Biochemist: I'd like to start with the surface this binder covers on its target, a putative toxin component of the PIN family from Bacteria. Every structure and binding outcome we discuss is a computer prediction, not a measurement. Here are the two chains.

Target: MHVVLGTNVVVSGILSPTGPPGRLLDLVMDETLQLVVESRILQDYLEVLLRPRFALPEAAVIRLVDNLEDLAIQVLADPWPHPLPDPDDAVFLATAKAGMALLAAGNIAHFPPALRGTIEVLKPRDLINRLDRDELA
Starting binder: RRRRRYRILFYGISPSADGDRIYSENVFVRADDPDEKAEIKELLEEYVEEEEEEGEIEDGDVEIMKRGVKITLRSRSNDSEYFEEEIEEALE

Co-folded model of the target and the binder:
Amino acid sequence: MHVVLGTNVVVSGILSPTGPPGRLLDLVMDETLQLVVESRILQDYLEVLLRPRFALPEAAVIRLVDNLEDLAIQVLADPWPHPLPDPDDAVFLATAKAGMALLAAGNIAHFPPALRGTIEVLKPRDLINRLDRDELA
Amino acid sequence: RRRRRYRILFYGISPSADGDRIYSENVFVRADDPDEKAEIKELLEEYVEEEEEEGEIEDGDVEIMKRGVKITLRSRSNDSEYFEEEIEEALE
Repeated sequence: MHVVLGTNVVVSGILSPTGPPGRLLDLVMDETLQLVVESRILQDYLEVLLRPRFALPEAAVIRLVDNLEDLAIQVLADPWPHPLPDPDDAVFLATAKAGMALLAAGNIAHFPPALRGTIEVLKPRDLINRLDRDELA
Repeated sequence: RRRRRYRILFYGISPSADGDRIYSENVFVRADDPDEKAEIKELLEEYVEEEEEEGEIEDGDVEIMKRGVKITLRSRSNDSEYFEEEIEEALE
């Protein structure tokens, strides 16, 4: 299964590793989920994780983002054709389309159904629940 | 000449809540074979036990996953390269 991770999912997974976002990061490292990225997404991960309020060591953040880049399929995404409530979110939908992926995002309200085309957008908990049901099956 | 049997991925850091200056580091050791994963788990649990007794880490946890073994270390050190090297040596 191909997935794009919203930046807030990566941040939440690092800060609270035992919750659903942390479980998604585990599954990316385990390659049960195939991460899909684009260069601007990797840059956003780095920029946001380095914000002073998170108090994360810089060298460790750089290594994490390098590992995500190494695991991921990197795609070239066309511009998203719809304006979104936050224009910075467009790259996540465009990347998901280019990588034939779903988008895992914590704030699903940023991706209204009318503006996300055919891209499936799930909260981390809902994606984990889907994966757990499929594993048991 | 040594063989690297396992691919090791560092992927997590978190500061301690409450200002304890404890860092939680997650490392994933890639392996698909159940017998290899069991061997990795035993070696890493011995490493955790030794490091806890020496006071180098506060605690650690080792979990078998589908395609590898996850080790979580909680320590007062934020030197992830040091712990990655120590994990590589524990698996040799």

What does that surface look like?

Structural biologist: It is built from helices and loops. The target offers nonpolar side chains, including Ile14, Leu25, Met29, Pro57, Ala60 and Leu71, beside acidic Asp26, Asp30 and Glu31 and basic Arg63. The binder's first strand (Leu9, Phe10, Tyr11, Ile13) lies over much of the nonpolar part. Its Arg30 and Lys70 form salt bridges with the target's Glu31 and Asp26. This design is our first reference.

Biochemist: Round 1 is G12K. Gly12 is in the first strand, only just reaching the target's Ile14. What does lysine do?

Structural biologist: The edit is predicted to diminish binding, so the reference stays. Lys12 is still only near Ile14, and binder residues 65 and 67 lose contacts with the target's Asp30. Probably the lysine's charge finds no partner beside a nonpolar side chain in this pose.

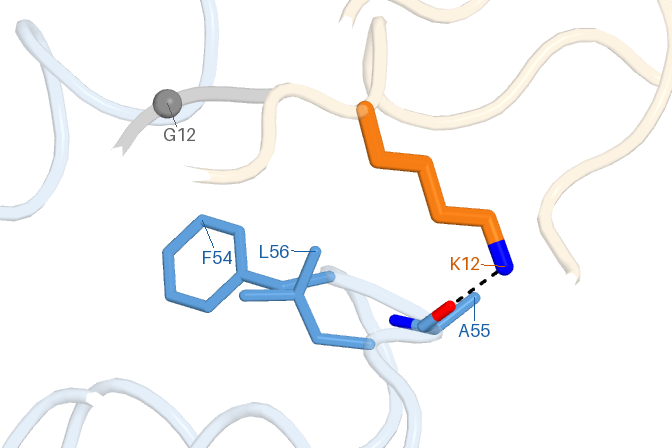
Close-up of G12K, with the old side chain gray, the new one orange and the target's Phe54, Ala55 and Leu56 blue. Each close-up shows one of several predicted models, with close polar atoms joined by dashes; some don't hold up in repeat predictions, and the text doesn't count them.

Biochemist: Round 2 joins R7Y/R67T/E81Q. Arg7 grazes the target's Glu31, Asp70 and Leu71; Arg67, in a loop, meets Asp30, partly through its backbone; Glu81, in the second helix, is near Arg63. How does the trio fare?

Structural biologist: It is predicted to bind about as well as the reference, which we keep. Tyr7 now touches the target's Asn67 and Leu71 and hydrogen-bonds to Asp70, while Thr67 holds Asp30 through backbone and side chain. Polar side chains seem able to replace the arginines here, though the three edits can't be separated.

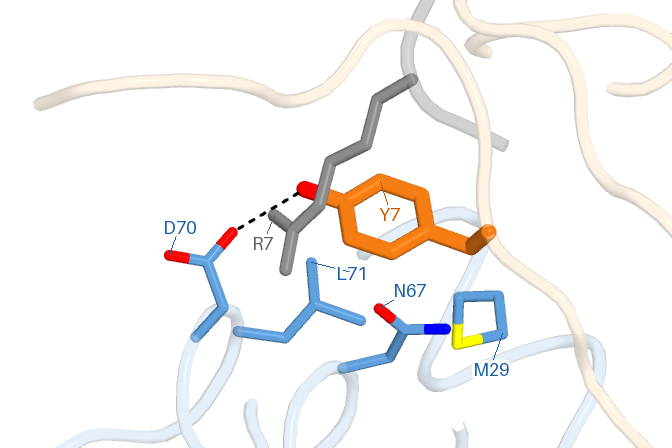
Close-up of R7Y beside the target's Met29, Asn67, Asp70 and Leu71.

Biochemist: Round 3 is Y11N/R30Y/R67Y. Tyr11 lies against the target's Leu25, Asp26 and Met29 and hydrogen-bonds to Asp26. Arg30 has its salt bridge with Glu31, and Arg67 its contacts with Asp30. What happens?

Structural biologist: The variant is predicted to bind far worse, and the reference is unchanged. The model no longer places it reliably, so there are no new contacts to read. Losing Tyr11's ring and Arg30's charge together may explain it, but neither can be blamed alone.

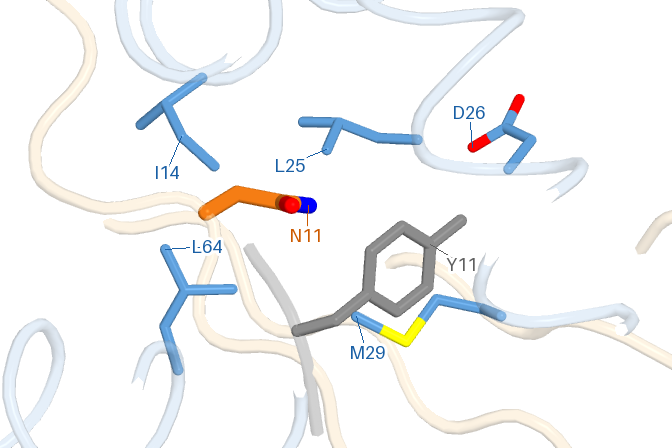
Close-up of Y11N with the target's Ile14, Leu25, Asp26, Met29 and Leu64.

Biochemist: Round 4 takes G12R/K70A/E84I. Gly12 is near the target's Ile14, Lys70 pairs with Asp26, and Glu84 pairs with Arg63. The result?

Structural biologist: Far inferior by the score; the reference holds. Again the predicted pose is unreliable. Alanine can't form the salt bridge Lys70 has with the target's Asp26, a likely part of the loss, though the other edits may share in it.

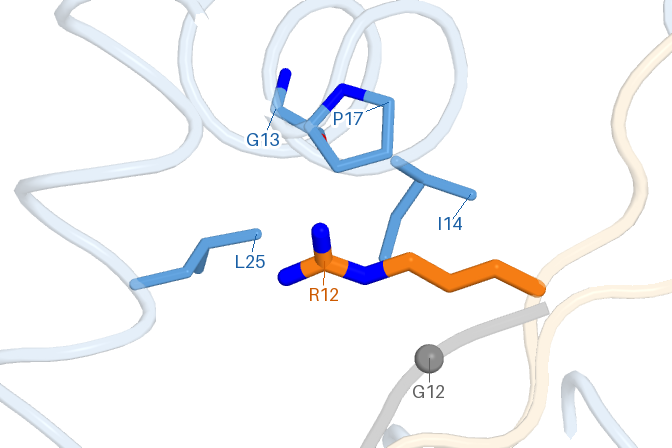
Close-up of G12R with the target's Gly13, Ile14, Pro17 and Leu25.

Biochemist: Round 5 is a single edit, Y23M. Tyr23, in the second strand, rests on the target's Pro57. Does methionine matter?

Structural biologist: Hardly: predicted binding is about the same, and Tyr23 stays in the reference. Met23 has no lasting contact with the target, which suggests that Tyr23's touch on Pro57 contributes little.

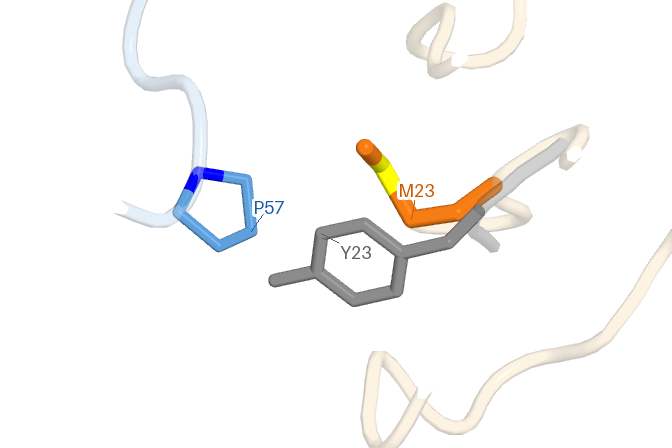
Close-up of Y23M next to the target's Pro57.

Biochemist: Round 6 is also single: M65F. Met65, in the third strand, covers the target's Asp26 and Asp30. What does phenylalanine do there?

Structural biologist: It is predicted to boost binding, and the variant becomes the new reference. Phe65 covers the same two aspartates, and the backbone of neighbouring Lys66 gains a hydrogen bond to Asp30. The larger, flat ring may simply fill this spot better.

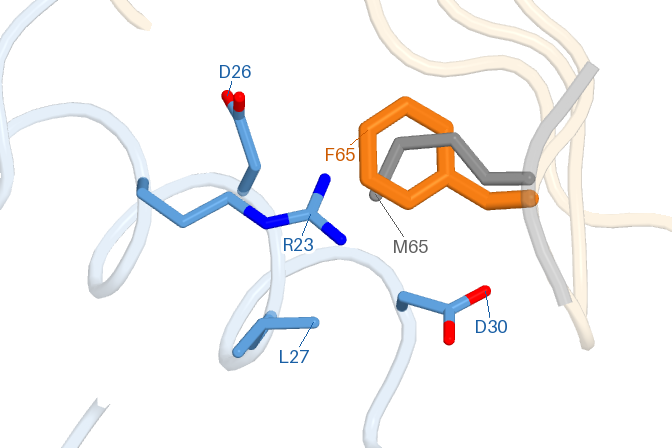
Close-up of M65F with the target's Arg23, Asp26, Leu27 and Asp30.

Biochemist: Round 7 is L9A/R30M/K70E. Leu9 sits on the target's Met29, Asn67 and Leu71; Arg30 pairs with Glu31 and Lys70 with Asp26. How does this one do?

Structural biologist: Predicted binding drops sharply, so Phe65's design remains the reference. No dependable pose emerges. K70E sets an acid where a base faced the target's Asp26, and like charges repel; the other two edits also remove contacts, so the blame is shared.

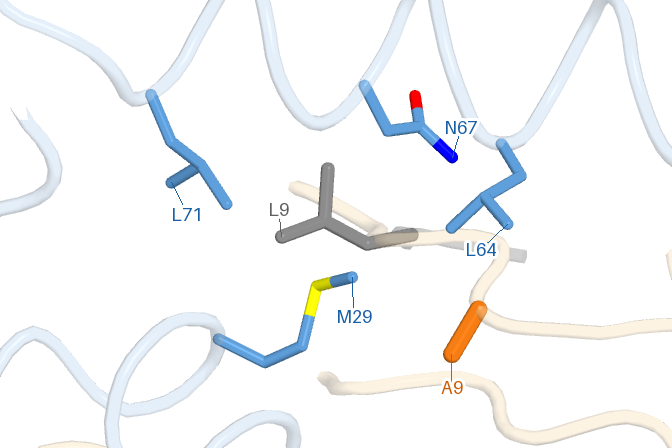
Close-up of L9A with the target's Met29, Leu64, Asn67 and Leu71.

Biochemist: Round 8 is Y11F/F28V/K66L. Tyr11 touches the target's Met29 and hydrogen-bonds to Asp26, Phe28 lies on Met29 and Asp30, and Lys66 bonds to Asp30 through its backbone. And the outcome?

Structural biologist: Much worse by prediction; nothing is carried forward. The binder shifts. Phe11 moves to the target's Ile14, Leu56, Ala60 and Val61, Val28 keeps only Asp30, and Leu66 merely nears Asp30 and Thr32. Phenylalanine lacks the hydroxyl needed for Tyr11's hydrogen bond, one plausible cost among three edits.

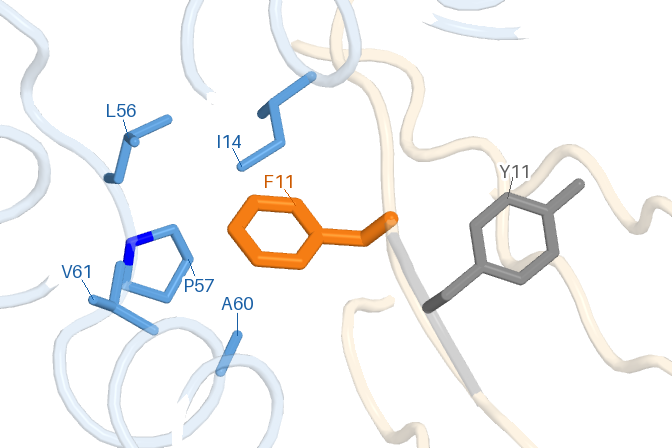
Close-up of Y11F with the target's Ile14, Leu56, Pro57, Ala60 and Val61.

Biochemist: Round 9 is F10A/F28L/G68D. Phe10 touches the target's Arg63 and bonds to Asn67 through its backbone, Phe28 lies on Met29 and Asp30, and Gly68 is close to Asp30. What do we see?

Structural biologist: The trio is predicted to diminish binding, and the reference stays. Ala10 keeps only the backbone bond, while Leu28 keeps both its neighbours. Asp68 bonds to the target's Asp30 through its backbone, yet puts acid beside acid, which may contribute to the loss.

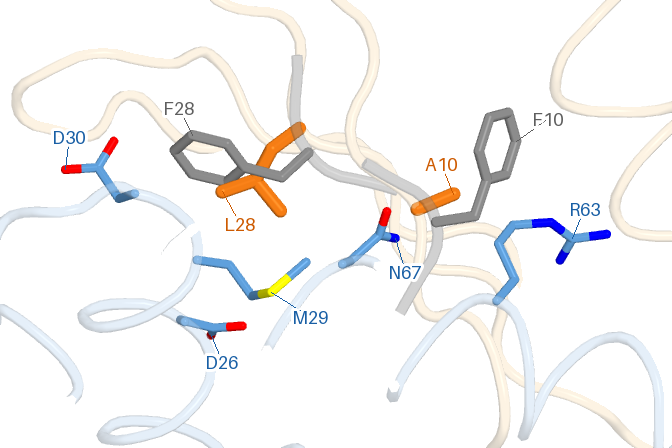
Close-up of F28L and F10A with the target's Asp26, Met29, Asp30, Arg63 and Asn67.

Biochemist: Round 10 is S14Y/F28T/R30P. Ser14 is near the target's Ile14, Leu15, Pro17 and Leu56; Phe28 covers Met29 and Asp30; Arg30 pairs with Glu31. Where does that lead?

Structural biologist: To far weaker predicted binding, with the reference untouched and no trustworthy pose. Proline has no charge to offer the target's Glu31, and threonine is much smaller than phenylalanine. Either could matter; the round can't say which.

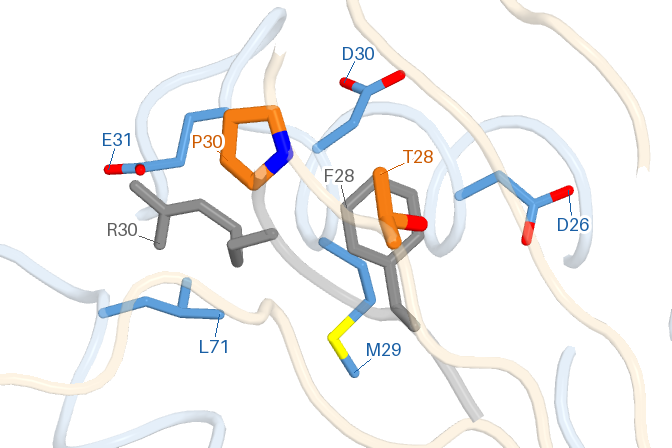
Close-up of F28T and R30P with the target's Asp26, Met29, Asp30, Glu31 and Leu71.

Biochemist: Round 11 brings lysine back at position 12, in G12K/R67H/E84L. Gly12 is near the target's Ile14, Arg67 contacts Asp30 and pairs with Glu31, and Glu84 pairs with Arg63. What now?

Structural biologist: This combination is superior by the score and becomes the new reference. The binder shifts: Lys12 now lies against the target's Ile14 and Pro17, His67 keeps Asp30, and Arg7 pairs with Glu31. Leu84 has no steady contact. Lysine did worse alone in the starting design, so its value seems to depend on its surroundings; the contacts don't show which edit helps.

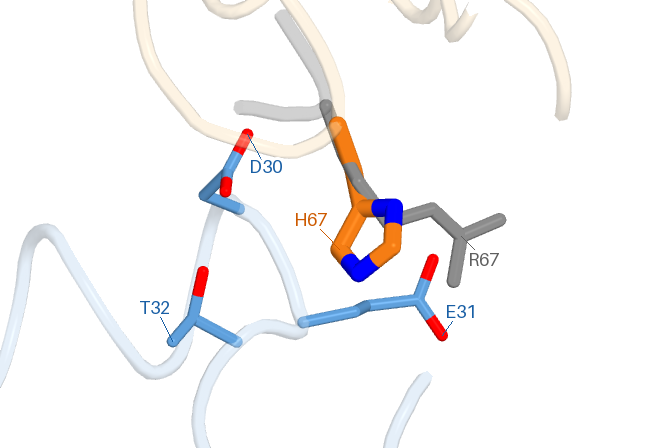
Close-up of R67H with the target's Asp30, Glu31 and Thr32.

Biochemist: Round 12 is F28Y/F65Y/K66L. Phe28 touches the target's Asp26, Met29 and Asp30; Phe65 touches Arg23, Asp26, Leu27 and Asp30; Lys66 bonds to Asp30 through its backbone. Is the trio tolerated?

Structural biologist: No, it is predicted to bind far worse, and the reference stands. The pose can't be relied on. Both tyrosines keep a ring and add a hydroxyl, so the loss isn't obvious from the old contacts, and I'd leave it unexplained.

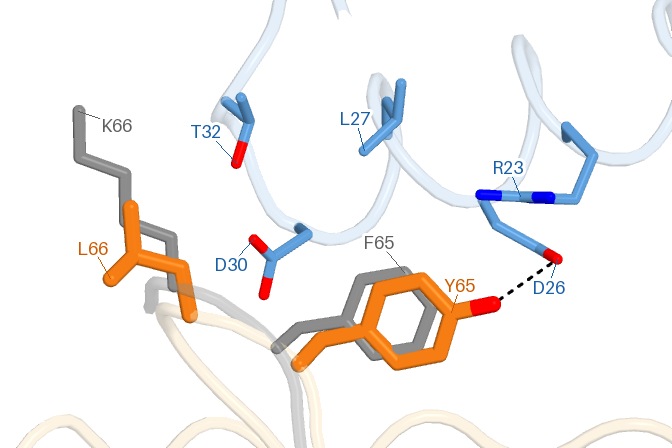
Close-up of F65Y and K66L with the target's Arg23, Asp26, Leu27, Asp30 and Thr32.

Biochemist: Round 13 tests position 65 alone, with F65V. Phe65 still covers the target's Arg23, Asp26, Leu27 and Asp30. What does valine give?

Structural biologist: A large predicted loss, so Phe65 stays. Val65 keeps no steady contact with the target, the binder shifts, and Phe28 and Glu63 lose contacts too. Valine is probably too small to cover what the ring covers, and here no other edit confuses the reading.

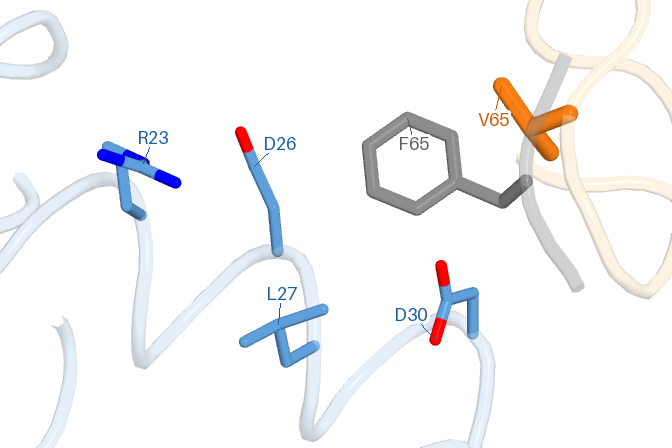
Close-up of F65V with the target's Arg23, Asp26, Leu27 and Asp30.

Biochemist: Round 14 is R7K/L9Y/I13L. Arg7 touches the target's Met29 and pairs with Glu31, Leu9 touches Arg63, and Ile13 touches Leu56. The verdict?

Structural biologist: Predicted binding is worse, and the reference is kept. Lys7 reaches the target's Met29 and Leu71 but loses Glu31; Tyr9 finds Ile14, Leu25 and Met29; Leu13 moves to Pro17. The lost salt bridge may count, but the edits aren't separable.

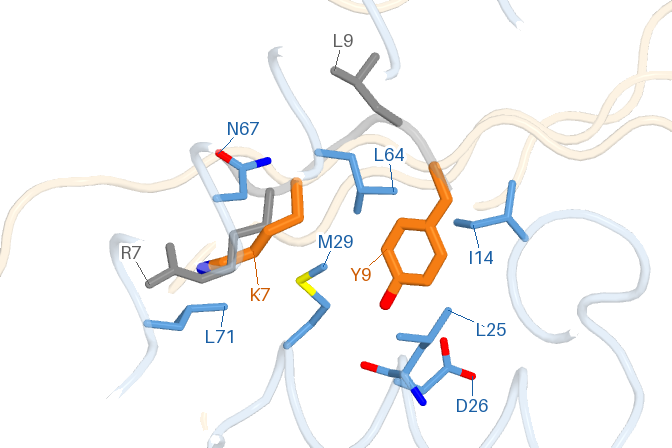
Close-up of L9Y and R7K with the target's Ile14, Leu25, Asp26, Met29, Leu64, Asn67 and Leu71.

Biochemist: Round 15 is L9V/K66L/K70N. Leu9 touches the target's Arg63, Lys66 bonds to Asp30 through its backbone, and Lys70 pairs with Asp26. What follows?

Structural biologist: The trio is far inferior by the score, without a reliable pose, and is dropped. Asparagine carries no charge to pair with the target's Asp26, which may be part of the problem.

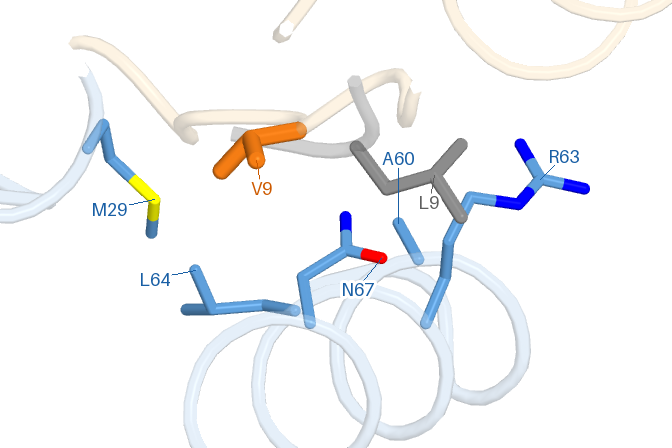
Close-up of L9V with the target's Met29, Ala60, Arg63, Leu64 and Asn67.

Biochemist: Round 16 is L9E/F10E/R21K. Leu9 touches the target's Arg63; Phe10 covers Ile14, Leu25 and Met29; Arg21, in a loop, is near Ala55. Do the acids help?

Structural biologist: They come with a severe predicted loss, and the reference doesn't change. Glu10 does pair with the target's Arg63, but Glu9 lies on Met29, and Lys21 has no steady contact. One new salt bridge probably can't repay charge placed on a largely nonpolar surface.

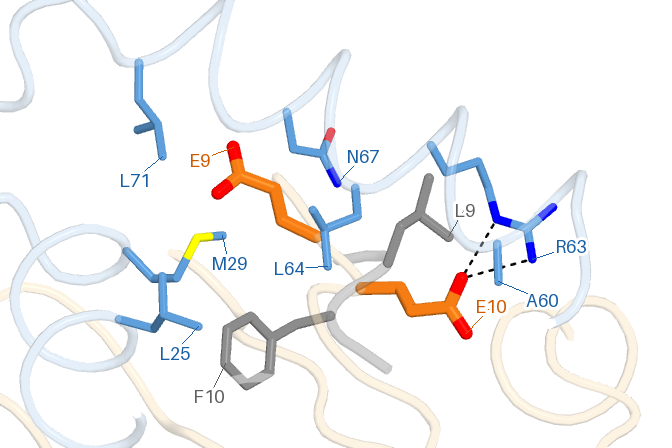
Close-up of F10E and L9E with the target's Leu25, Met29, Ala60, Arg63, Leu64, Asn67 and Leu71.

Biochemist: Round 17 is R3Y/H67I/G68K. Arg3 has no steady contact, while His67 and Gly68 both bond to the target's Asp30 through their backbones. How does it score?

Structural biologist: Far below the reference, which remains, and the pose is uncertain. A lysine near the target's Asp30 should suit it by charge, so charge doesn't account for this, and the contacts offer no clear reason.

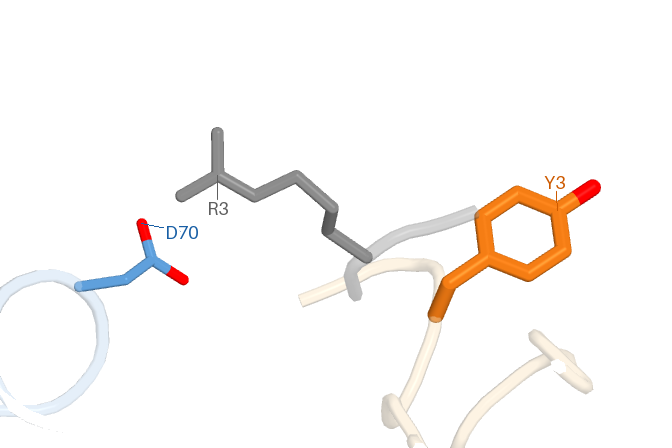
Close-up of R3Y with the target's Asp70.

Biochemist: Round 18 is Y11I/R21H/F65A. Tyr11 touches the target's Ala60, Arg21 is near Ala55, and Phe65 covers Arg23, Asp26, Leu27 and Asp30. What is the prediction?

Structural biologist: Much weaker binding, with no dependable pose; the reference stays. Alanine removes the ring at 65, in line with the loss seen for valine there, though Y11I may add to it.

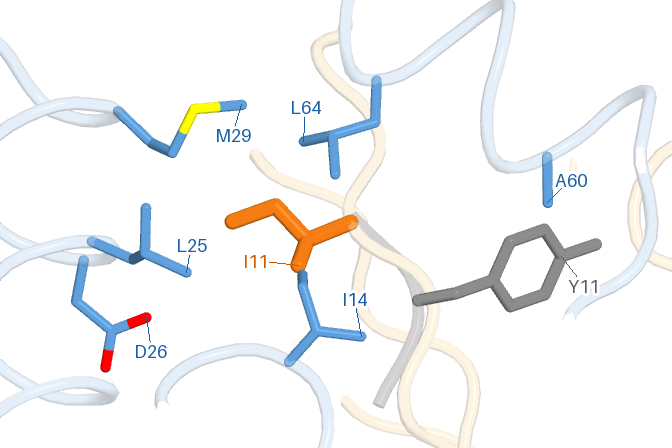
Close-up of Y11I with the target's Ile14, Leu25, Asp26, Met29, Ala60 and Leu64.

Biochemist: Round 19 is F10L/Y23W/V27Y. Phe10 covers the target's Ile14, Leu25 and Met29, while Tyr23 and Val27 have no steady contact. What does this trio do?

Structural biologist: It is predicted to boost binding by a large margin and becomes the reference. The binder shifts again: Leu10 meets the target's Ala60 and Arg63 and bonds to Asn67 through its backbone, Trp23 rests on Pro57, and Leu9 regains Asn67 and Leu71. Tyr27 has no steady contact. Leucine may fit this pose better than the bulkier ring, but the gain belongs to the trio.

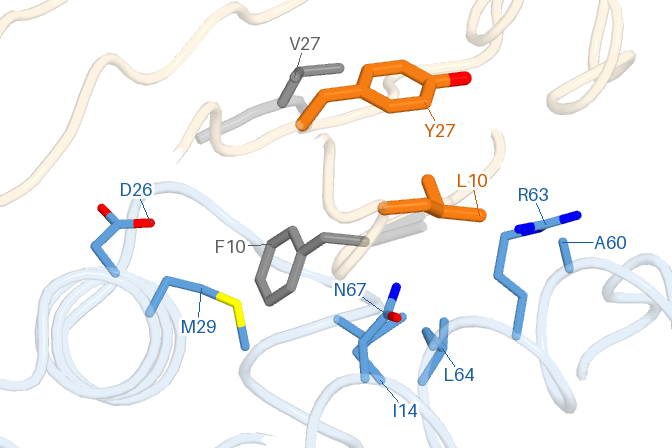
Close-up of F10L and V27Y with the target's Ile14, Asp26, Met29, Ala60, Arg63, Leu64 and Asn67.

Biochemist: So which design ends up best overall?

Structural biologist: This one, predicted to bind far better than the start. It carries M65F, G12K/R67H/E84L and F10L/Y23W/V27Y.

Final binder: RRRRRYRILLYKISPSADGDRIWSENYFVRADDPDEKAEIKELLEEYVEEEEEEGEIEDGDVEIFKHGVKITLRSRSNDSEYFLEEIEEALE

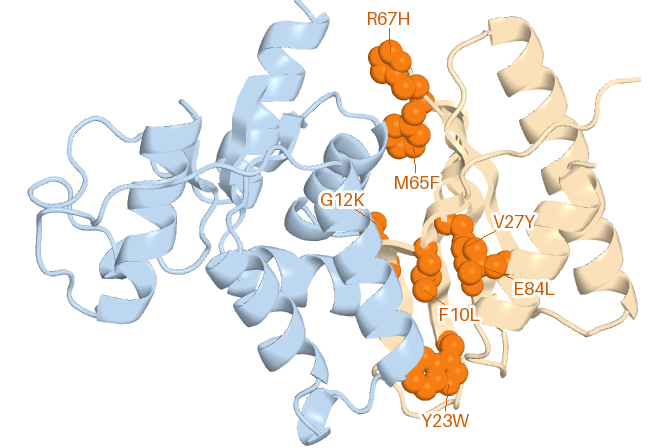
The whole final complex, target pale blue and binder pale orange, with the side chains that differ from the start as orange spheres.

Biochemist: What, then, does this target want from a binder?

Structural biologist: The predictions favor a nonpolar first strand with bases around it. Position 65 is the clearest case: phenylalanine beats methionine, and valine alone costs a great deal. Lys70 and Arg30 face the target's Asp26 and Glu31, and every round that replaces either one fares far worse, always in company. Leu9, Tyr11 and Phe28 also look worth keeping, with the same caution. Position 10 accepts phenylalanine or leucine; alanine and glutamate appear only in losing rounds.

Biochemist: And where is there freedom?

Structural biologist: Position 23 tolerates methionine, and tryptophan sits there in the best design. Position 67 accepts arginine, threonine or histidine in rounds that hold or gain. Lys12 depends on context: poor alone at the start, but in the final model it pairs with the target's Asp26. The things to avoid are small side chains at 65, acids facing the target's aspartates, and, more tentatively, changes at Lys66 and Gly68, which appear only in losing rounds. Whether any of these designs really binds is still unknown.